The surface covered by this nanobody was a helical patch on an Hpt domain-containing protein from Gammaproteobacteria. Small alanines lay among leucines, a valine and a tryptophan, with polar and acidic side chains around them. All structures and outcomes here came from computational prediction, and real binding could differ.

Target sequence: MTELSPRAQVLQAQLLRRYLDSIPEKLTQLADAWAVVQASAWSADSLARLKTPVHRLAGSAGSYGLEEVGLAARTLDASLKVSGPTPEQQDEIEQQLETLLCALAVAQKKT

Starting nanobody: QVQLVESGGGLVQPGRSLRLSCAASGYIGDVLLMAWYRQAPGKQRELVASINKFGNTVYADSVKGRFTISRDNGKNTVYLQMNSLKPEDTAVYYCNVFPGAYWGQGTQVTVSS

Folding the sequences together gives this model.
């Protein structure tokens, strides 16, 4: 069994704390990007702008043990690969975004 | 229980102005966005404008420069100032808070000569 040194454990705790403290900003970034998707009637540019923060969460959340955030972000990230989503795909994207926001809010409260 | 109450709709001539208001009550948790949507007959509901908790705004291209969204500080009240109204703005206007599926009853805006 390999354990982190005491110095590495402190660094990991500091990095996790900083990641969790950024959740309010991440929530705001996601909400603002979502508003642009809606205002642009689902334009390709707006979907790409929403995908960027979602993709970052999908790649990073697991490293901090935030598995529900990671799963929700990966699910939404995959759905955002489509261009010109159908009404059914739009409903799925909205539901997946709500799931991601909930997972982020839950993660924030555990701190 | 969340309640959203819209007001300010009516029948006006093209080029005139209206101001919509919406009061939200009973919401628990953070309201990330307050928004106005509209739906014309036979069309899907579309976002008109939104404002986040810091006052940052987003507008549909069709209303930029004519409509202004604002909020009352310290209250969950949002306004839509609609100037230079066009027949194409005719719709039921709905207030919305995000996240969640909270909508008001809607207020009719009709722009006709």

Residues are numbered sequentially along each chain, without an antibody numbering scheme. In the starting model, the binder's CDR1 residues L32 and L33 rested on target A31, with L32 also reaching target L27. From CDR2, N52 hydrogen-bonded to target D32, F54 lay against target T28, and V58 covered target A35 and V36. From CDR3, F98 touched target A31, W34, L97 and L101, P99 met target L101, and the G100 backbone hydrogen-bonded to target E98. In the framework, Y37 hydrogen-bonded to target Q38, and L47 lay over target A35, Q38 and A39. This design was the first running best.

## Trial 1: L33M/G100P

L33M/G100P was predicted to weaken binding. Methionine kept the leucine's contact with target A31 and extended to target W34, while binder F98 picked up target E98. However, P100 only grazed E98, and the backbone hydrogen bond was gone. Proline has no amide hydrogen and restricts the backbone, which may have outweighed the added packing, although the two substitutions were not separated. Neither was kept.

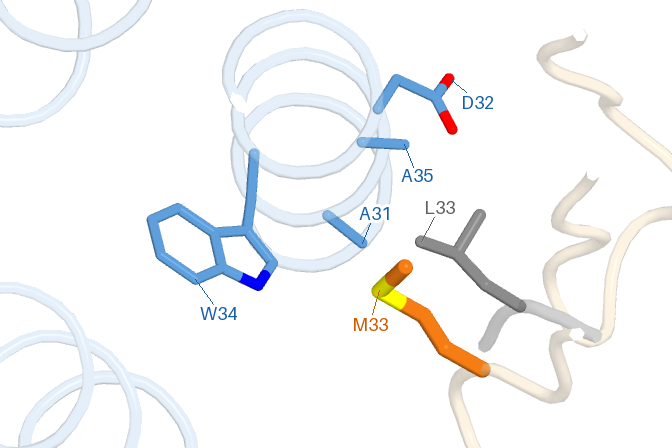
L33M is shown with target A31, D32, W34 and A35, with the old side chain gray, the new one orange and target residues blue, as in all the close-ups. Throughout, dashed lines are the polar contacts of just the one model drawn; a bond that most other predictions lack is treated as absent in the text.

## Trial 2: L33M/F54L

The pair L33M/F54L was predicted to be neutral. This time M33 lay against target A35 in place of A31, and the smaller L54 scarcely reached target T28. Both positions stayed hydrophobic, so either each change mattered little or their effects cancelled. The starting design remained the running best.

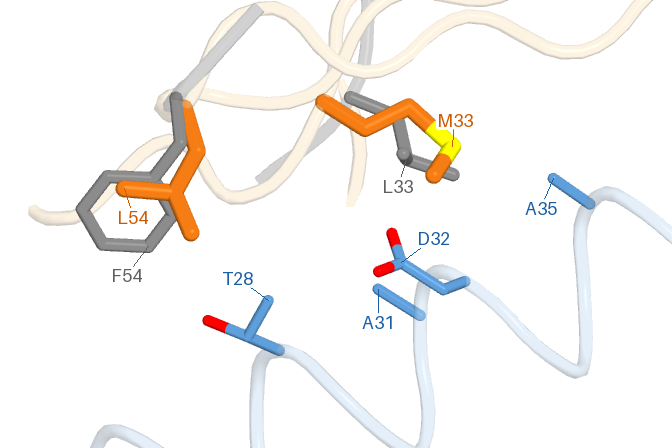
L33M/F54L is shown with target T28, A31, D32 and A35.

## Trial 3: F54W

With F54W, the nanobody was expected to be a much weaker binder, and the substitution was dropped. Phenylalanine had rested on target T28, but the tryptophan variant could not be placed reliably on the target. Its larger double ring may have been hard to fit against the helix.

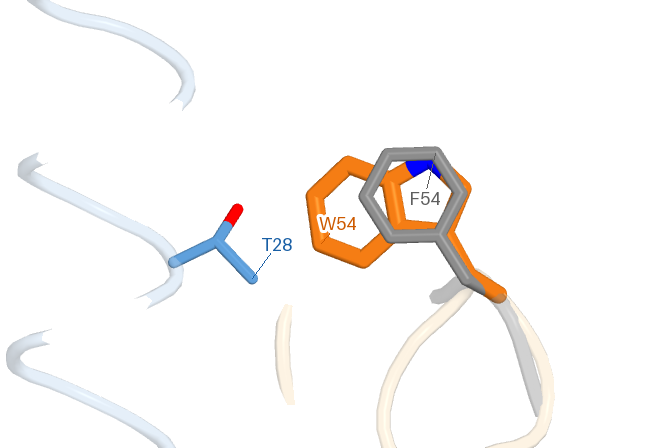
F54W, laid onto the earlier design's pose, is shown with target T28.

## Trial 4: N52K/P99R

N52K/P99R was predicted to bind far worse and was discarded. It replaced the asparagine bonded to target D32 and the proline lying on target L101, leaving no trustworthy model of the complex. Positive charges might seem suited to the nearby target acids, but a salt bridge needs the right reach, and long, flexible side chains may have been poor replacements for compact ones. Either substitution could have been responsible.

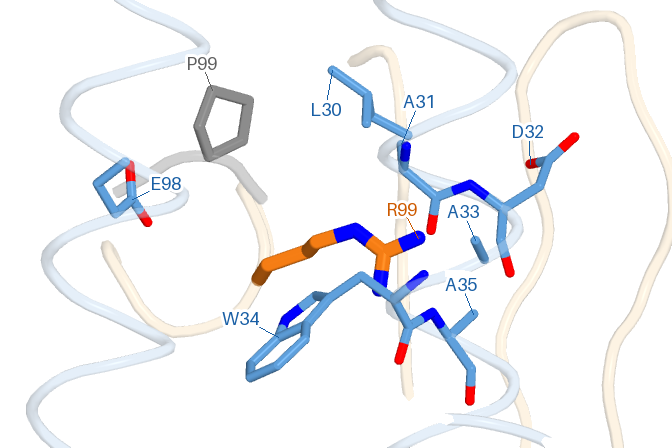
P99R, laid onto the earlier design's pose, is shown with target residues including A31, D32, W34 and E98.

## Trial 5: F98V

F98V was expected to hurt. The binder's phenylalanine had spanned target A31, W34, L97 and L101, whereas valine only brushed target E98 and L101. Valine is also hydrophobic, so the loss probably reflected its short reach across this nonpolar patch. F98 was retained.

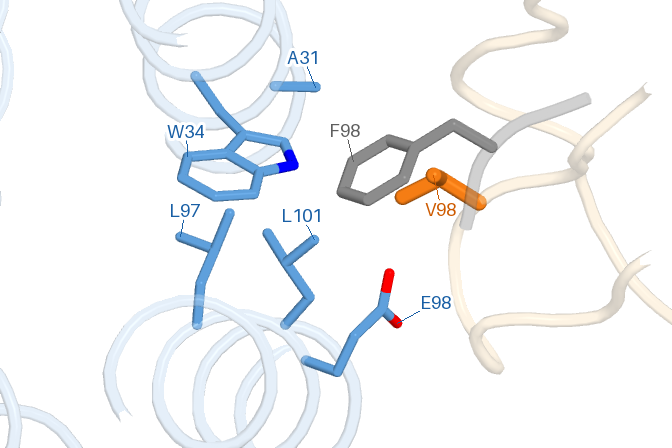
F98V is shown with target A31, W34, L97, E98 and L101.

## Trial 6: K53I

K53I was predicted to be strongly deleterious and was set aside. This CDR2 lysine had made only glancing contact with target T28, yet the isoleucine variant had no dependable pose. The contacts did not explain so large an effect.

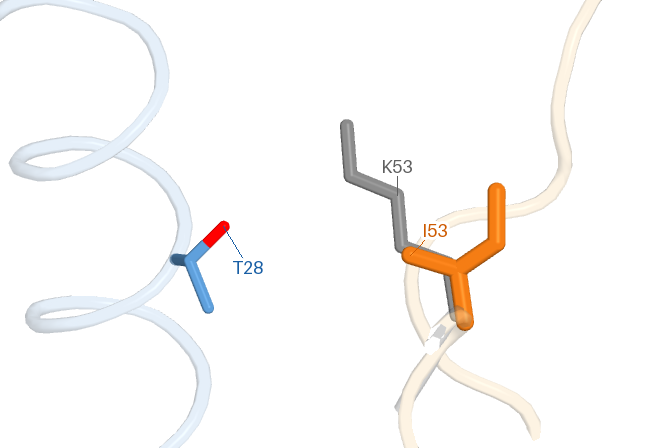
K53I, laid onto the earlier design's pose, is shown with target T28.

## Trial 7: L33F/G100L

Together, L33F/G100L were expected to hurt greatly, and the starting design stayed in place. Both added bulk, one against target A31 and the other where the binder's backbone bonded to target E98. The resulting complex was too uncertain to show which, if either, caused crowding.

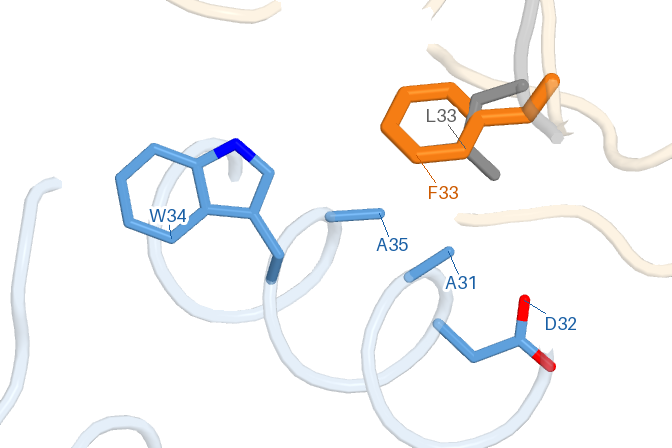
L33F, laid onto the earlier design's pose, is shown with target A31, D32, W34 and A35.

## Trial 8: F98G/G100K

F98G/G100K was predicted to weaken binding severely and was not kept. No convincing pose remained. Glycine removed the whole ring that had covered target A31, W34, L97 and L101, a plausible cause given the result with valine. The effect of lysine beside target E98 could not be judged separately.

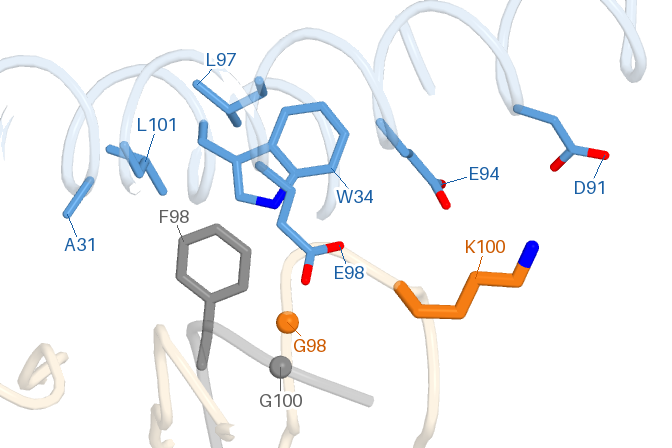
F98G/G100K is shown with target residues including W34, E94, L97, E98 and L101.

## Trial 9: I28L/L33F

I28L/L33F was predicted to bind better and became the running best. Where L33 had met only target A31, F33 covered target A31, W34 and A35, and binder F98 gained contact with target E98. Alanines leave room for a broad ring to lie close to a helix, which could explain the gain. Binder residue 28 had no lasting target contact in either form, but an indirect contribution through CDR1 remained possible. The result also suggested that phenylalanine alone had not caused the loss in trial 7.

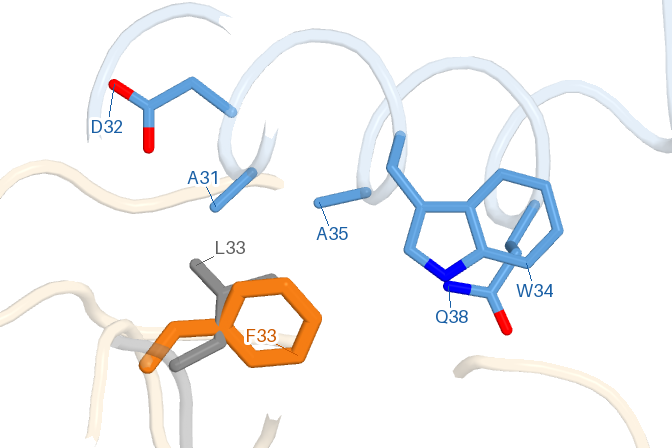
L33F is shown with target A31, D32, W34, A35 and Q38.

## Trial 10: F33M/F98W

The F33M/F98W variant was expected to be a far weaker binder, so both phenylalanines stayed. Each had touched target A31 and W34, and replacing them left the binding mode unresolved. Methionine gave up the flat ring at position 33, while tryptophan may have been too large at 98, but their shares of the loss were unknown.

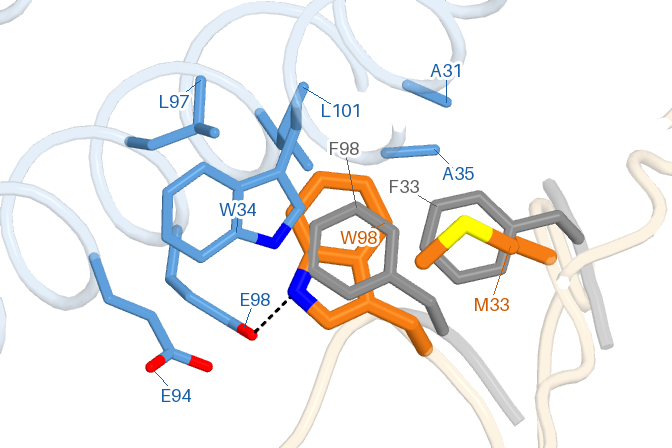
F33M/F98W is shown with target residues including A31, W34, A35, L97 and L101.

## Trial 11: V58M

V58M was predicted to bind much worse and was rejected. The binder's valine had sat against target A35 and V36, and with methionine no reliable complex emerged. This spot probably suited a short, branched side chain better than a long, flexible one.

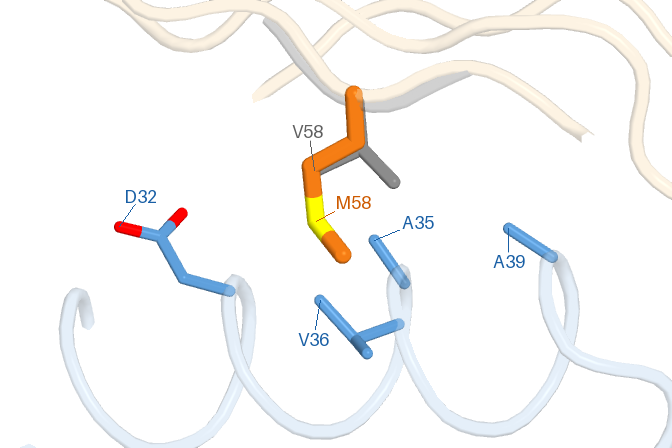
V58M, laid onto the earlier design's pose, is shown with target D32, A35, V36 and A39.

## Trial 12: L32T

A large drop in binding was predicted for L32T, which was not carried forward. In the running best, binder L32 touched target L27, A31 and L101, all nonpolar. Threonine is shorter and carries a hydroxyl that those side chains cannot satisfy, a likely reason why the variant lacked a credible pose.

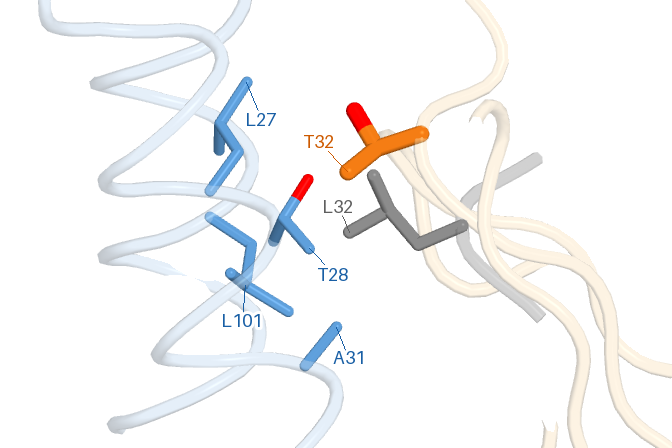
L32T is shown with target L27, T28, A31 and L101.

## Trial 13: F54L

On its own, F54L was predicted to strengthen binding, and it joined I28L/L33F in the running best. Leucine gave up steady contact with target T28, while framework Q44 formed a hydrogen bond to target Q90. A smaller side chain may have let the nanobody settle differently, in keeping with the poor result for tryptophan, though the local contacts showed no gain. The same substitution had been part of a neutral pair in trial 2, so its value may have depended on residue 33.

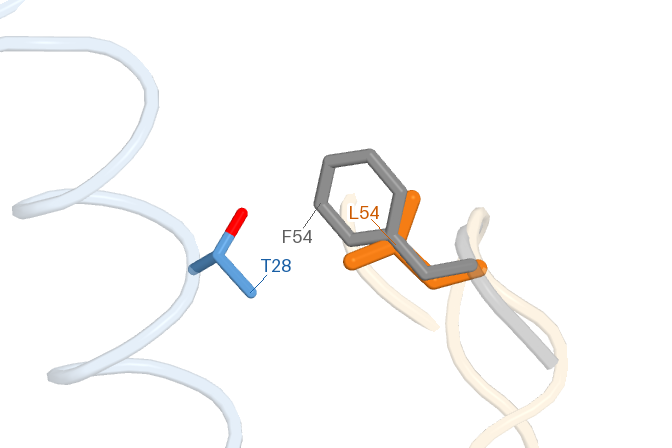
F54L is shown with target T28.

## Trial 14: Y59F

Y59F was expected to make little difference, and tyrosine was retained. Either ring at this CDR2 position just skimmed target A39, so the hydroxyl seemed to contribute little. The bond from binder Q44 to target Q90 disappeared without an evident penalty, which argued against it as the main reason for the previous gain.

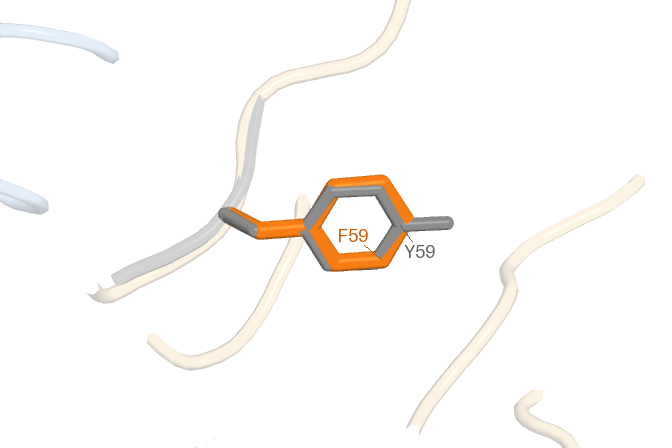
Y59F is shown with no target residue close enough to be drawn.

## Trial 15: M34I

M34I was expected to help and was added to the running best. Neither side chain at this CDR1 position kept contact with the target, and binder Y37 lost its hydrogen bond and packing with target Q38. The contacts therefore did not account for the improvement. Residue 34 usually points into a nanobody's core, where isoleucine might have altered the support for neighbouring F33.

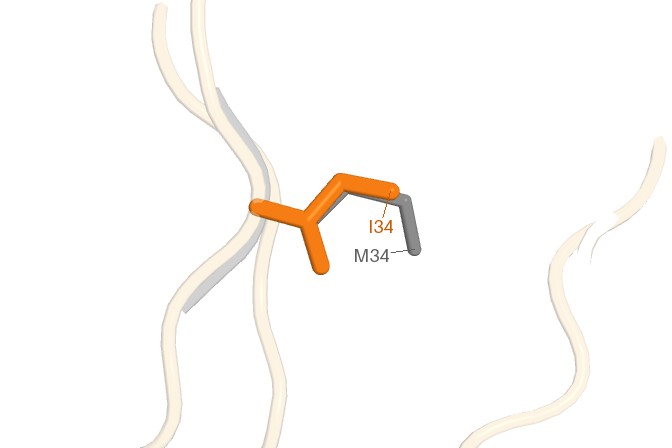
M34I is shown with no target residue close enough to be drawn.

## Trial 16: G100R

G100R was predicted to leave binding about the same and was not adopted. By this stage, binder G100 made only marginal contact with target E98. Arginine restored the backbone hydrogen bond and added a salt bridge to target E94. The cost of desolvating the charges and ordering a long side chain may have offset these bonds. Glycine was evidently not the only residue the position could accept.

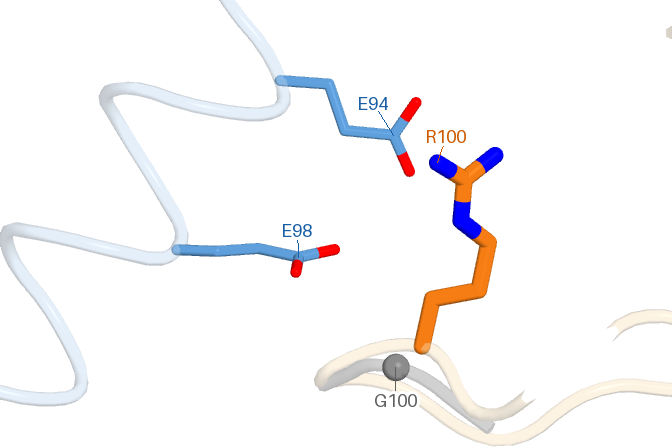
G100R is shown with target E94 and E98.

## Trial 17: F33L/N52S

F33L/N52S was predicted to be highly deleterious, leaving the running best unchanged. L33 kept target A31 and A35 but lost W34, the shorter S52 hardly reached target D32, and binder F98 lost target A31. Elsewhere, binder Y37 and N56 hydrogen-bonded to target Q38 and D32 respectively, and binder L54 met target T28. These additions apparently could not replace the central packing and the asparagine's bond, though neither substitution could be blamed alone.

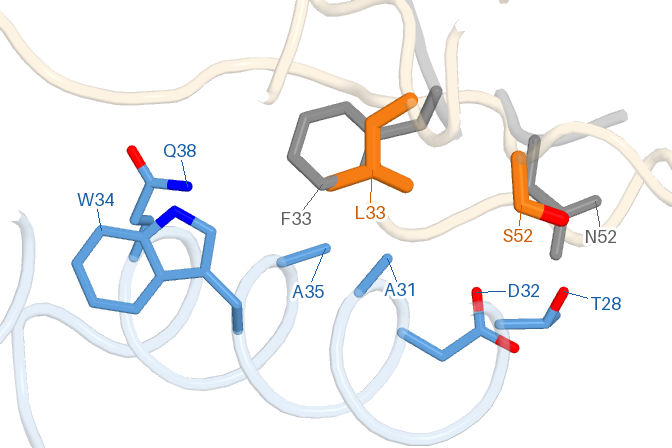
F33L/N52S is shown with target T28, A31, D32, W34, A35 and Q38.

## Trial 18: P99D

P99D was expected to hurt badly and was discarded. Proline had lain against target L101, and the aspartate variant gave no well-defined complex. It probably suffered from placing a charge beside a leucine and near acidic target E98, or from loosening the loop that carried F98. The arginine variant in trial 4 fitted the same reading.

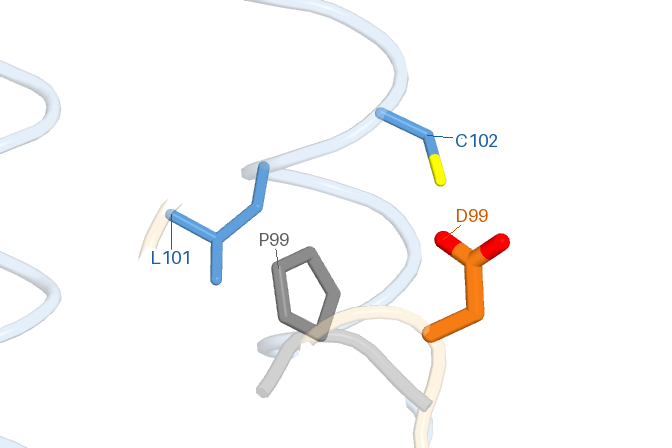
P99D, laid onto the earlier design's pose, is shown with target L101 and C102.

## Trial 19: F33V/F98Y

With F33V/F98Y, the nanobody was predicted to bind far worse, and neither substitution was kept. V33 touched only target A31, losing W34 and A35. Y98 hydrogen-bonded to the backbone of target A31 and still packed against A31 and W34, but left target L97, E98 and L101. Binder D30 gained a salt bridge to target K109, and binder Y37 regained its contacts with target Q38. As in trial 17, new polar bonds did not appear to make up for lost hydrophobic coverage.

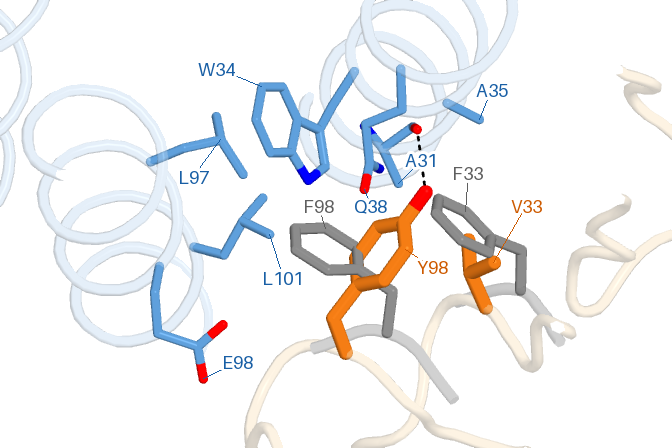
F33V/F98Y is shown with target residues including A31, W34, A35, L97 and L101.

## What the target wanted from a binder

The best design overall carried I28L/L33F/M34I/F54L. It had a confidently modelled interface and was expected to be a much stronger binder than the starting nanobody.

Final nanobody: QVQLVESGGGLVQPGRSLRLSCAASGYLGDVLFIAWYRQAPGKQRELVASINKLGNTVYADSVKGRFTISRDNGKNTVYLQMNSLKPEDTAVYYCNVFPGAYWGQGTQVTVSS

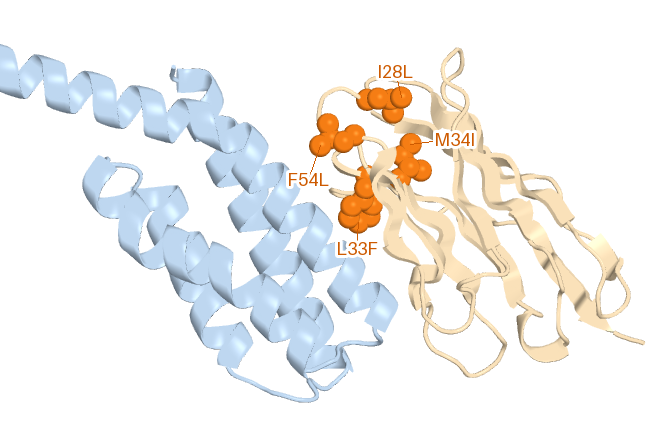
The whole final complex is shown with the target pale blue, the binder pale orange and the side chains that differ from the start as orange spheres.

The predictions favored a closely fitted hydrophobic centre. Phenylalanines at binder positions 33 and 98 shared target A31 and W34, with F33 extending to target A35 and F98 to target L97, E98 and L101. Around them, the preferred residues were leucine at 32 against target L27, A31 and L101, proline at 99 against target L101, a compact valine at 58 against target A35 and V36, and asparagine at 52 bonded to target D32. Framework L47 rested on target Q38 and A39, and framework Q44 on target P87. Leucine at binder position 54, isoleucine at 34 and lysine at 53 were also favored, for reasons the contacts left unclear.

The predictions disfavored shrinking F98, putting a polar group at 32 or a negative charge at 99, and enlarging 54 or 58. Extra hydrogen bonds and salt bridges around the edge brought no dependable predicted gain, and were a poor trade for packing on the target's alanines, tryptophan and leucines.